# A minibinder on the exposed sheet of PaaI

An arginine stands out from the β-sheet of the hydroxyphenylacetyl-CoA thioesterase PaaI, with other arginines nearby and an open strand edge alongside. This is the site our 92-residue minibinder covers.

Target sequence: MPEIPDERRERIASDPFCQKLGVELTDLGPGTAATELTVTDDLLNFHGTPHGGAIYSLADAAFAAASNAEGDAALALETNISYFEAVEVGETLTAAAERVHERGRTASYRVAVTDEVGDEIAAFRGRVYLPGE

Starting binder: GGLVFTIKDKNGNPVVLNLSPFAEFDPDKYFDDEDEYYEMLIDTVKEIYEVVLEAMGGDEEEARKILEAMAEKAYENGLYELYEAIMEVLAQ

Modelled complex:
Amino acid sequence: MPEIPDERRERIASDPFCQKLGVELTDLGPGTAATELTVTDDLLNFHGTPHGGAIYSLADAAFAAASNAEGDAALALETNISYFEAVEVGETLTAAAERVHERGRTASYRVAVTDEVGDEIAAFRGRVYLPGE
Amino acid sequence: GGLVFTIKDKNGNPVVLNLSPFAEFDPDKYFDDEDEYYEMLIDTVKEIYEVVLEAMGGDEEEARKILEAMAEKAYENGLYELYEAIMEVLAQ
């Protein structure tokens, strides 16, 4: 598979917001990416369960990485997320993004959020516009 | 008014849809052809409809009500082409 340039990989992996949340880029390829988050007490909502915003951010980071991996900027048009299961503090979640459709200057991505045993925690979808040059 | 929608699926789980980028997106900056932009809107709305329909367990009447609410918000935010695209998809 074509290798993503080291400079681009480093730039995508160095997101300050992701660093603040503990979201780590673990894989990056053409139209694909994976991120990881271990749930800490800092990420809980007032009910004591992981904040939906943290899970969204984990998935959105994978989406942004996958959509920007191959070249010019990709501009988000729409995202959506369905939450299926709660998780516990100490669990490590993985978001795996892949491009599932391209038409003209738009592309659609699917991101599966899973726990350590592979159970689906959330499903995220996003569309980007590719302005080109 | 934001263009972020939270609905509950058939199991009571939240589904969050974020269309806010359309309020910040300037189509004249990126599209030479109004038909191309509108076709992109139609494609996006069709995908949103599929997500909403699945969330509602295939209940088209409920899915349509949700998209109608989205259309109203688009109109309130001055996003008339998005409004028209939603209404066109609902007419199919």
């Amino acid at each position: 598979m074509p290798e993503i340039p080291d400079e681009r990989r480093e730039r995508i992996a160095s997101d300050p917001f992701c660093q603040k949340l503990g979201v780590e880029l673990t894989d990056l390829g053409p139209g694909t990416a994976a991120t990881e988050l271990t749930v800490t007490d800092d990420l809980l909502n007032f009910h004591g369960t992981p904040h939906g915003g943290a899970i969204y951010s984990l998935a959105d980071a994978a989406f942004a990485a996958a959509s920007n991996a191959e070249g010019d900027a990709a501009l988000a048009l729409e995202t959506n997320i369905s939450y299926f299961e709660a998780v516990e503090v100490g669990e490590t979640l993985t978001a795996a993004a892949e491009r599932v459709h391209e038409r003209g200057r738009t592309a659609s991505y699917r991101v599966a959020v899973t726990d350590e045993v592979g159970d689906e925690i959330a499903a995220f979808r996003g569309r980007v516009y590719l302005p080109g040059e | 008014g934001g263009l972020v929608f939270t609905i509950k699926d058939k199991n009571g789980n939240p589904v969050v849809l974020n269309l806010s980028p359309f309020a910040e997106f300037d189509p004249d900056k990126y599209f030479d052809d109004e038909d191309e932009y509108y076709e992109m809107l139609i494609d996006t709305v069709k995908e949103i409809y599929e997500v909403v329909l699945e969330a509602m367990g295939g209940d088209e009447e409920e899915a349509r009500k949700i998209l109608e609410a989205m259309a109203e918000k688009a109109y309130e935010n001055g996003l008339y082409e998005l409004y028209e695209a939603i209404m066109e998809v609902l007419a199919q």

All structures and outcomes here come from computational prediction, and real binding may differ.

The arginine is target R127, which forms a salt bridge with E47 on the binder's second helix. The binder's second strand pairs with the target's edge at T79, I81 and Y83, while its first helix and the following loop cover target L75, L77 and Y129. Each design is made from the best design so far, and its edits are carried forward only if it ranks higher.

## The strand tip and the basic patch

Of the starting design and its N13L/P14Y variant, the starting design is predicted to bind better. Binder N13 and P14 both rest against target Y83. Leucine moves over to target F84, and tyrosine keeps the backbone hydrogen bond to Y83 but loses proline's packing. Uncovering that ring may be the cost.

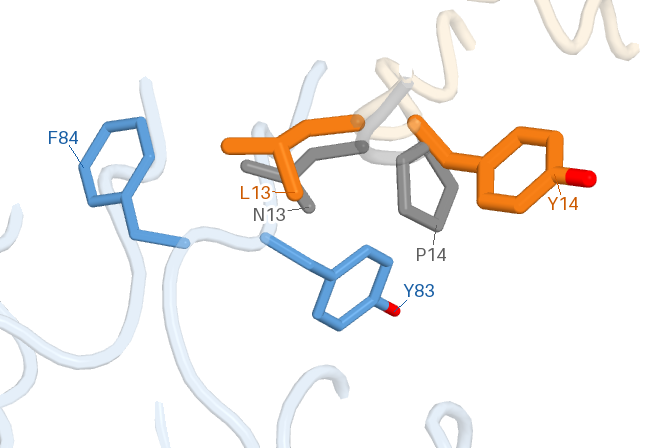
N13L and P14Y beside target Y83 and F84, with old side chains gray, new ones orange and target residues blue. Dashes in these pictures mark polar contacts in a single prediction; only those that persist from model to model count as bonds in the text.

Under E36D/E47L, the modelled interaction is disfavoured. Binder E36 only grazes target R105, and aspartate makes no lasting contact. Leucine at 47 still lies against target R127 but gives up the salt bridge and a hydrogen bond to target S108, probably with too little new packing to compensate.

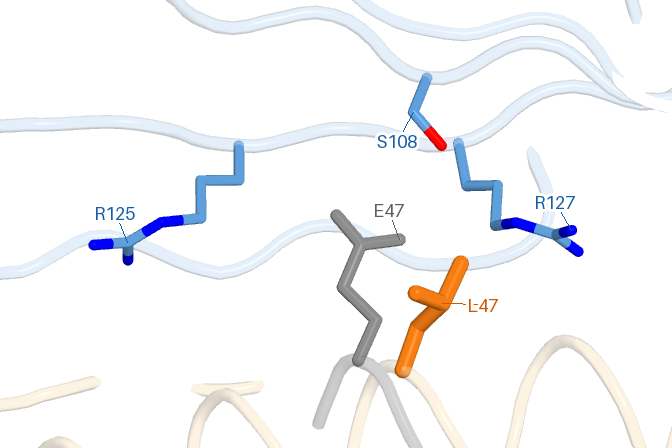
E47L with target S108, R125 and R127.

Carrying Y30R/D43Q, the binder is predicted to be much weaker. Binder Y30 ordinarily nestles among target L75, Y129 and P131, and D43 pairs with target R103. The variant has no reliable placement, so I can only infer that losing the ring, the acid or both is responsible.

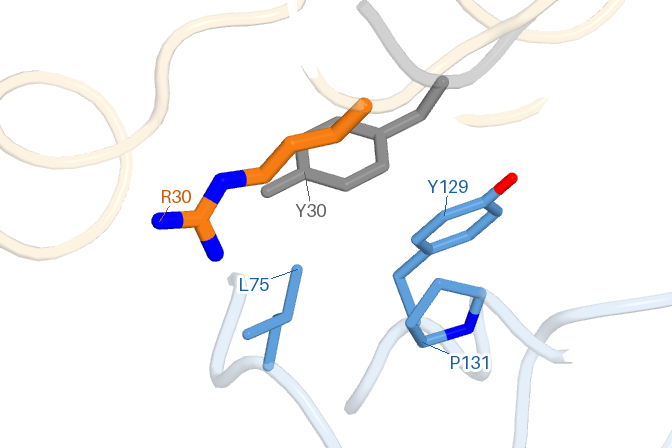
Y30R with target L75, Y129 and P131.

With F31Y/E47R, the binder ranks far below the starting design in predicted binding. Its position is again uncertain. Binder F31, which sits against target Y129, acquires a hydroxyl, while the acid facing target R127 becomes a positive charge. Repulsion is the more obvious suspect.

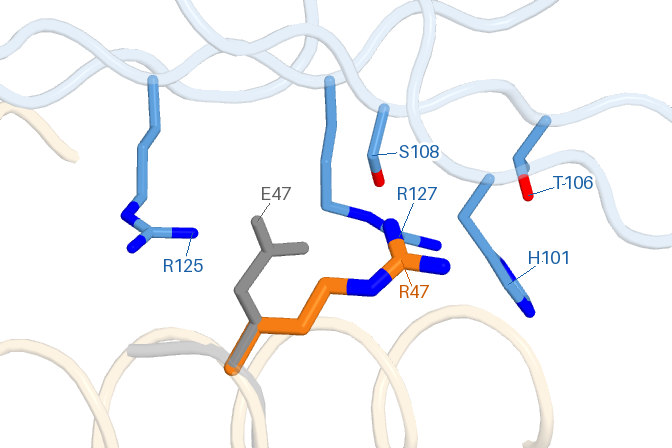
E47R, laid onto the earlier design's pose, with target H101, T106, S108, R125 and R127.

The N13Y/D43Y pair compromises predicted affinity. Binder Y13 reaches target F84 as well as Y83 and hydrogen-bonds to the F84 backbone. Binder Y43 packs against target H101, R103 and R127 and hydrogen-bonds to H101. These additions may not repay the loss of D43's salt bridge to R103.

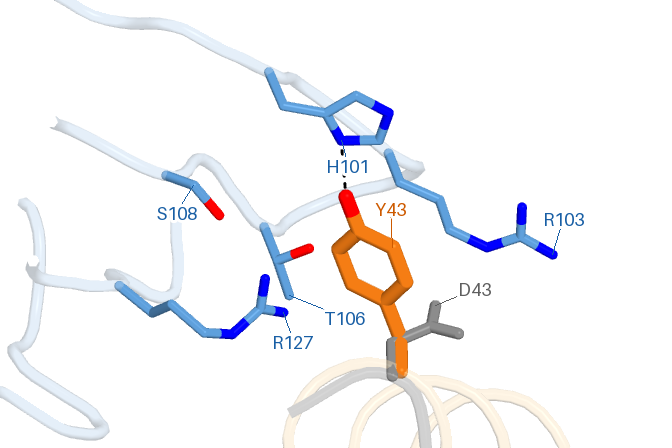
D43Y among target H101, R103, T106, S108 and R127.

## Along the edge strand and across the sheet

Incorporating L17F/F22V is expected to boost affinity, and this becomes the best design so far. Binder F17 covers target N80, as leucine did. Valine at 22 retains the packing on target L77 and adds a backbone hydrogen bond to it, perhaps because a smaller side chain lets the chains approach. Elsewhere, binder N18 gains a hydrogen bond to target Y56, while binder Y30 loses one to the target's Y129 backbone and binder V51 leaves target N80.

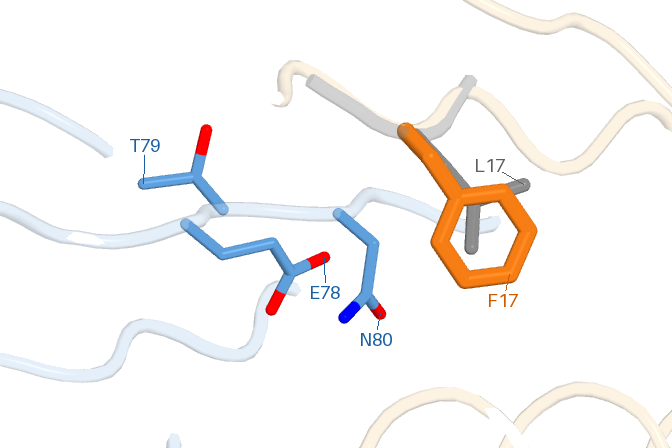
L17F next to target E78, T79 and N80.

Between the best design so far and its P14F/E54Y variant, the prediction favours the former. Like tyrosine before it, phenylalanine at 14 keeps the backbone bond to target Y83 without proline's packing. Binder E54 also gives up a salt bridge to target R125, and its replacement finds no steady partner. Either loss could matter.

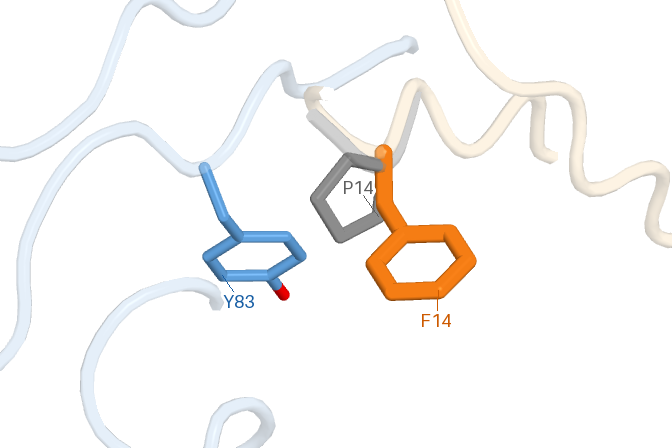
P14F beside target Y83.

Under D43H/E47R, the computed interaction is disfavoured. Histidine merely brushes target R103 and T106, where aspartate had a salt bridge to R103. Arginine brings its positive charge close to target R127, the binder shifts, and binder T44 loses its hydrogen bond to R127. This basic patch seems a poor place to remove acids and add a cation.

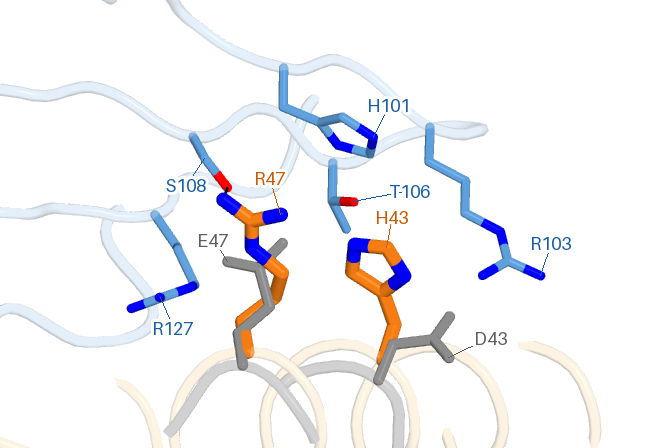
D43H and E47R facing target H101, R103, T106, S108 and R127.

## The loops and the second helix

Carrying F25M/V51T, the binder is predicted to be stronger, and both edits stay. Binder F25 spans target L75, L77 and Y129, whereas methionine holds only L77. Threonine at 51 keeps valine's packing on target R125 and adds a hydrogen bond to it. That polar contact is a plausible source of the gain, though methionine's flexibility may also help.

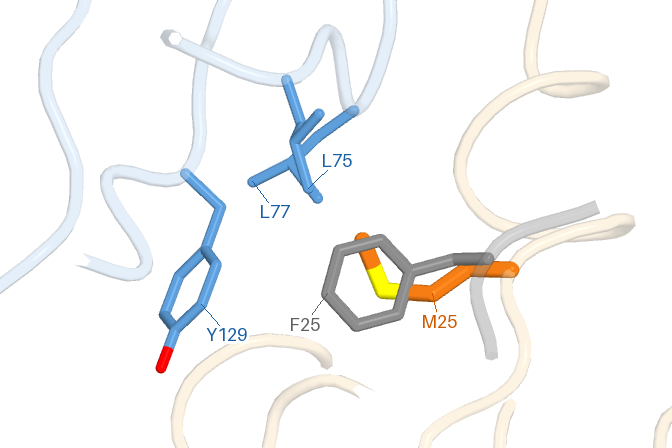
F25M with target L75, L77 and Y129.

With E34K/L79A, the binder likely ranks above the best design so far in predicted binding, so these edits stay too. Neither binder position has a steady target contact before or after. Binder M25 now reaches target Y129, but the contacts do not really explain the result.

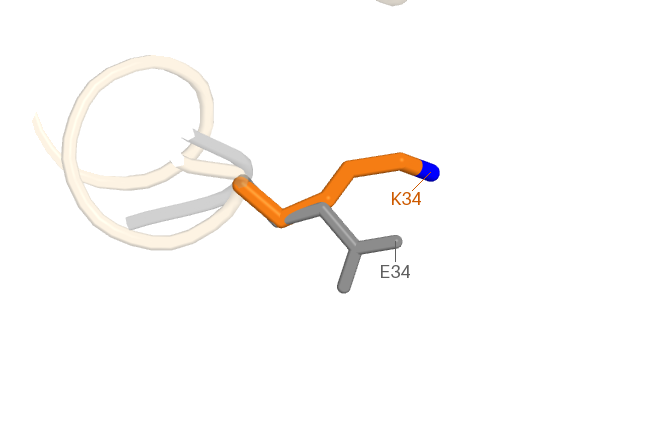
E34K, with no target residue close enough to be drawn.

The E47W/T51D pair boosts predicted affinity and is carried forward. Tryptophan gives up glutamate's polar bonds but spreads across target H101, T106, A107, S108 and R127, far more surface than leucine covered. One helical turn along, binder D51 forms salt bridges with target R125 and R127 and a hydrogen bond to N80, despite lying near the like-charged target E78. Binder T44 lets go of R127, and binder Y30 loses a backbone bond it had regained. My reading is that the acid has relocated, freeing position 47 for a broad ring, although neither edit is tested alone.

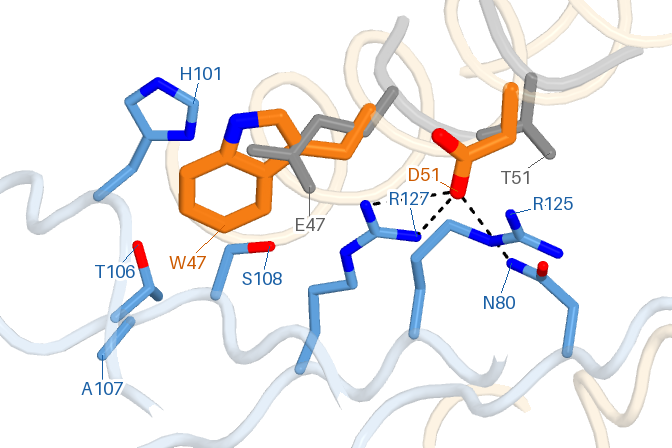
E47W and T51D with target N80, H101, T106, A107, S108, R125 and R127.

## Where strand and helix meet the target

Incorporating V16I/I48F is expected to reduce affinity. Isoleucine preserves the backbone bond to target I81 and adds packing on Y83, while phenylalanine lies on target E78 as I48 did. However, binder M40 and W47 lose target T106, and W47 also loses A107. The added bulk may disturb how the helix sits.

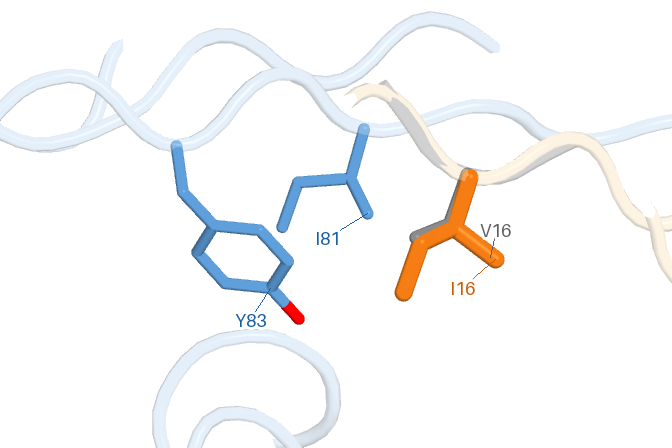
V16I beside target I81 and Y83.

Of the best design so far and its V22F/D51V variant, the variant is by far the poorer predicted binder. Both edits restore starting residues. Phenylalanine still touches target L77, but the backbone bond goes. Valine rests on target R125 without aspartate's salt bridges or its bond to N80, leaving neither 47 nor 51 acidic. Binder M25 also loses target L77 and Y129, and new hydrogen bonds elsewhere apparently cannot compensate.

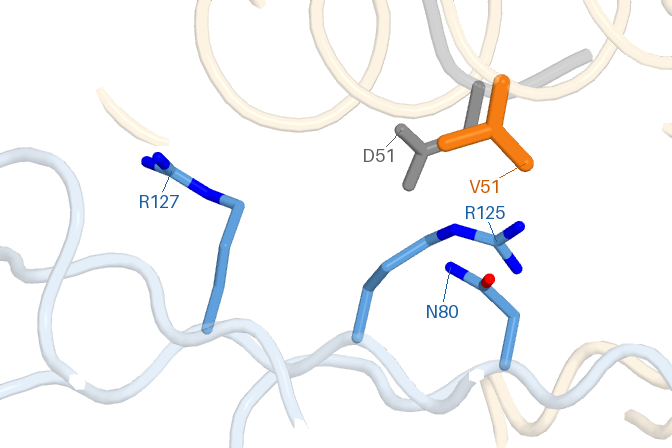
D51V with target N80, R125 and R127.

Under P14T/F17E, the modelled interaction is strongly disfavoured. No dependable arrangement emerges. The edits remove the proline that meets target Y83 and the ring that covers target N80. Glutamate might also be repelled by target E78, but that is conjecture.

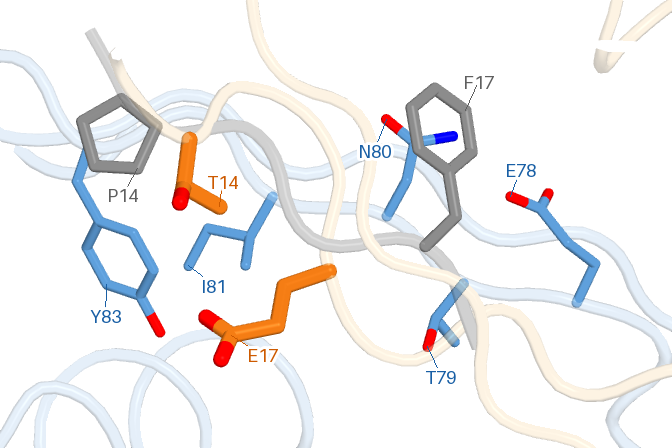
P14T and F17E, laid onto the earlier design's pose, along target E78, T79, N80, I81 and Y83.

Carrying V16F/N18Y, the binder is predicted to be much weaker. The backbone bonds to target I81 and T79 survive, and binder F16 adds contact with target Y83. Yet the second helix loses packing, binder M40 from target T106, D43 from R103 and W47 from A107. As with V16I, a larger strand residue coincides with a looser helix.

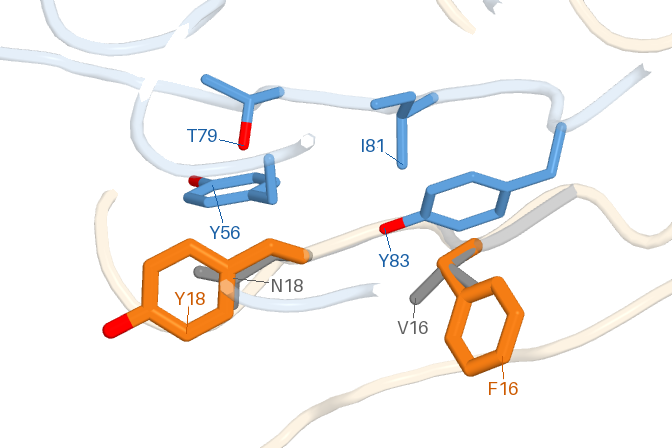
V16F and N18Y with target Y56, T79, I81 and Y83.

With N13D/V15E, the binder ranks far below the best design so far in predicted binding. Aspartate stays against target F84, and glutamate keeps valine's contact with target S82 while adding a hydrogen bond. Only binder M40's packing on target T106 disappears, which hardly explains so large a drop. Partly burying new charges may be costly.

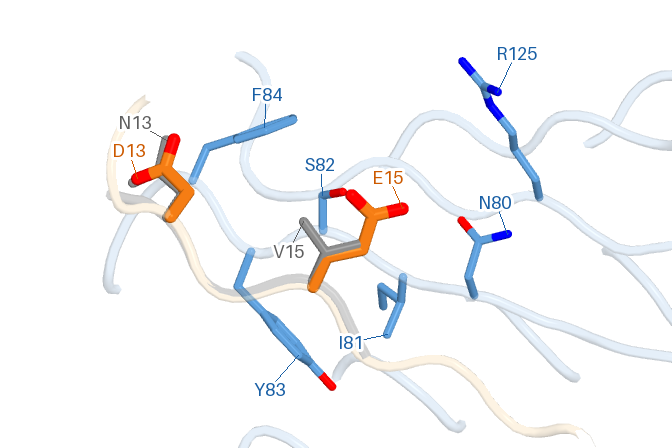
N13D and V15E with target N80, I81, S82, Y83, F84 and R125.

## The whole interface

The best design overall carries L17F/F22V/F25M/E34K/E47W/V51D/L79A. It is predicted to bind far better than the start, with a confidently modelled interface.

Final binder: GGLVFTIKDKNGNPVVFNLSPVAEMDPDKYFDDKDEYYEMLIDTVKWIYEDVLEAMGGDEEEARKILEAMAEKAYENGAYELYEAIMEVLAQ

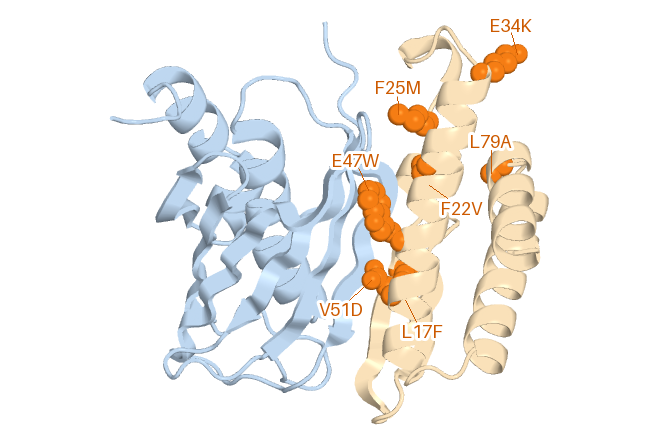
The final complex, with the target pale blue, the binder pale orange and side chains that differ from the start as orange spheres.

The predictions favour a binder that pairs its backbone with target L77, T79, I81 and Y83. Along that edge they favour proline at binder position 14, valines at 15, 16 and 22, and a hydrophobic residue such as phenylalanine at 17. Binder M25, Y30, F31 and M40 supply nonpolar cover for target L75, L77, Y129 and P131.

Over the basic patch, they favour an acid at 43 for target R103, an acid at 51 for target R125 and R127, and, with that acid present, tryptophan at 47. They disfavour arginine at 47, leaving R127 without an acidic partner, and adding bulk or acids to the pairing strand at 13 to 16. Because the edits come in pairs, these preferences are firmer for the combinations than for any single residue.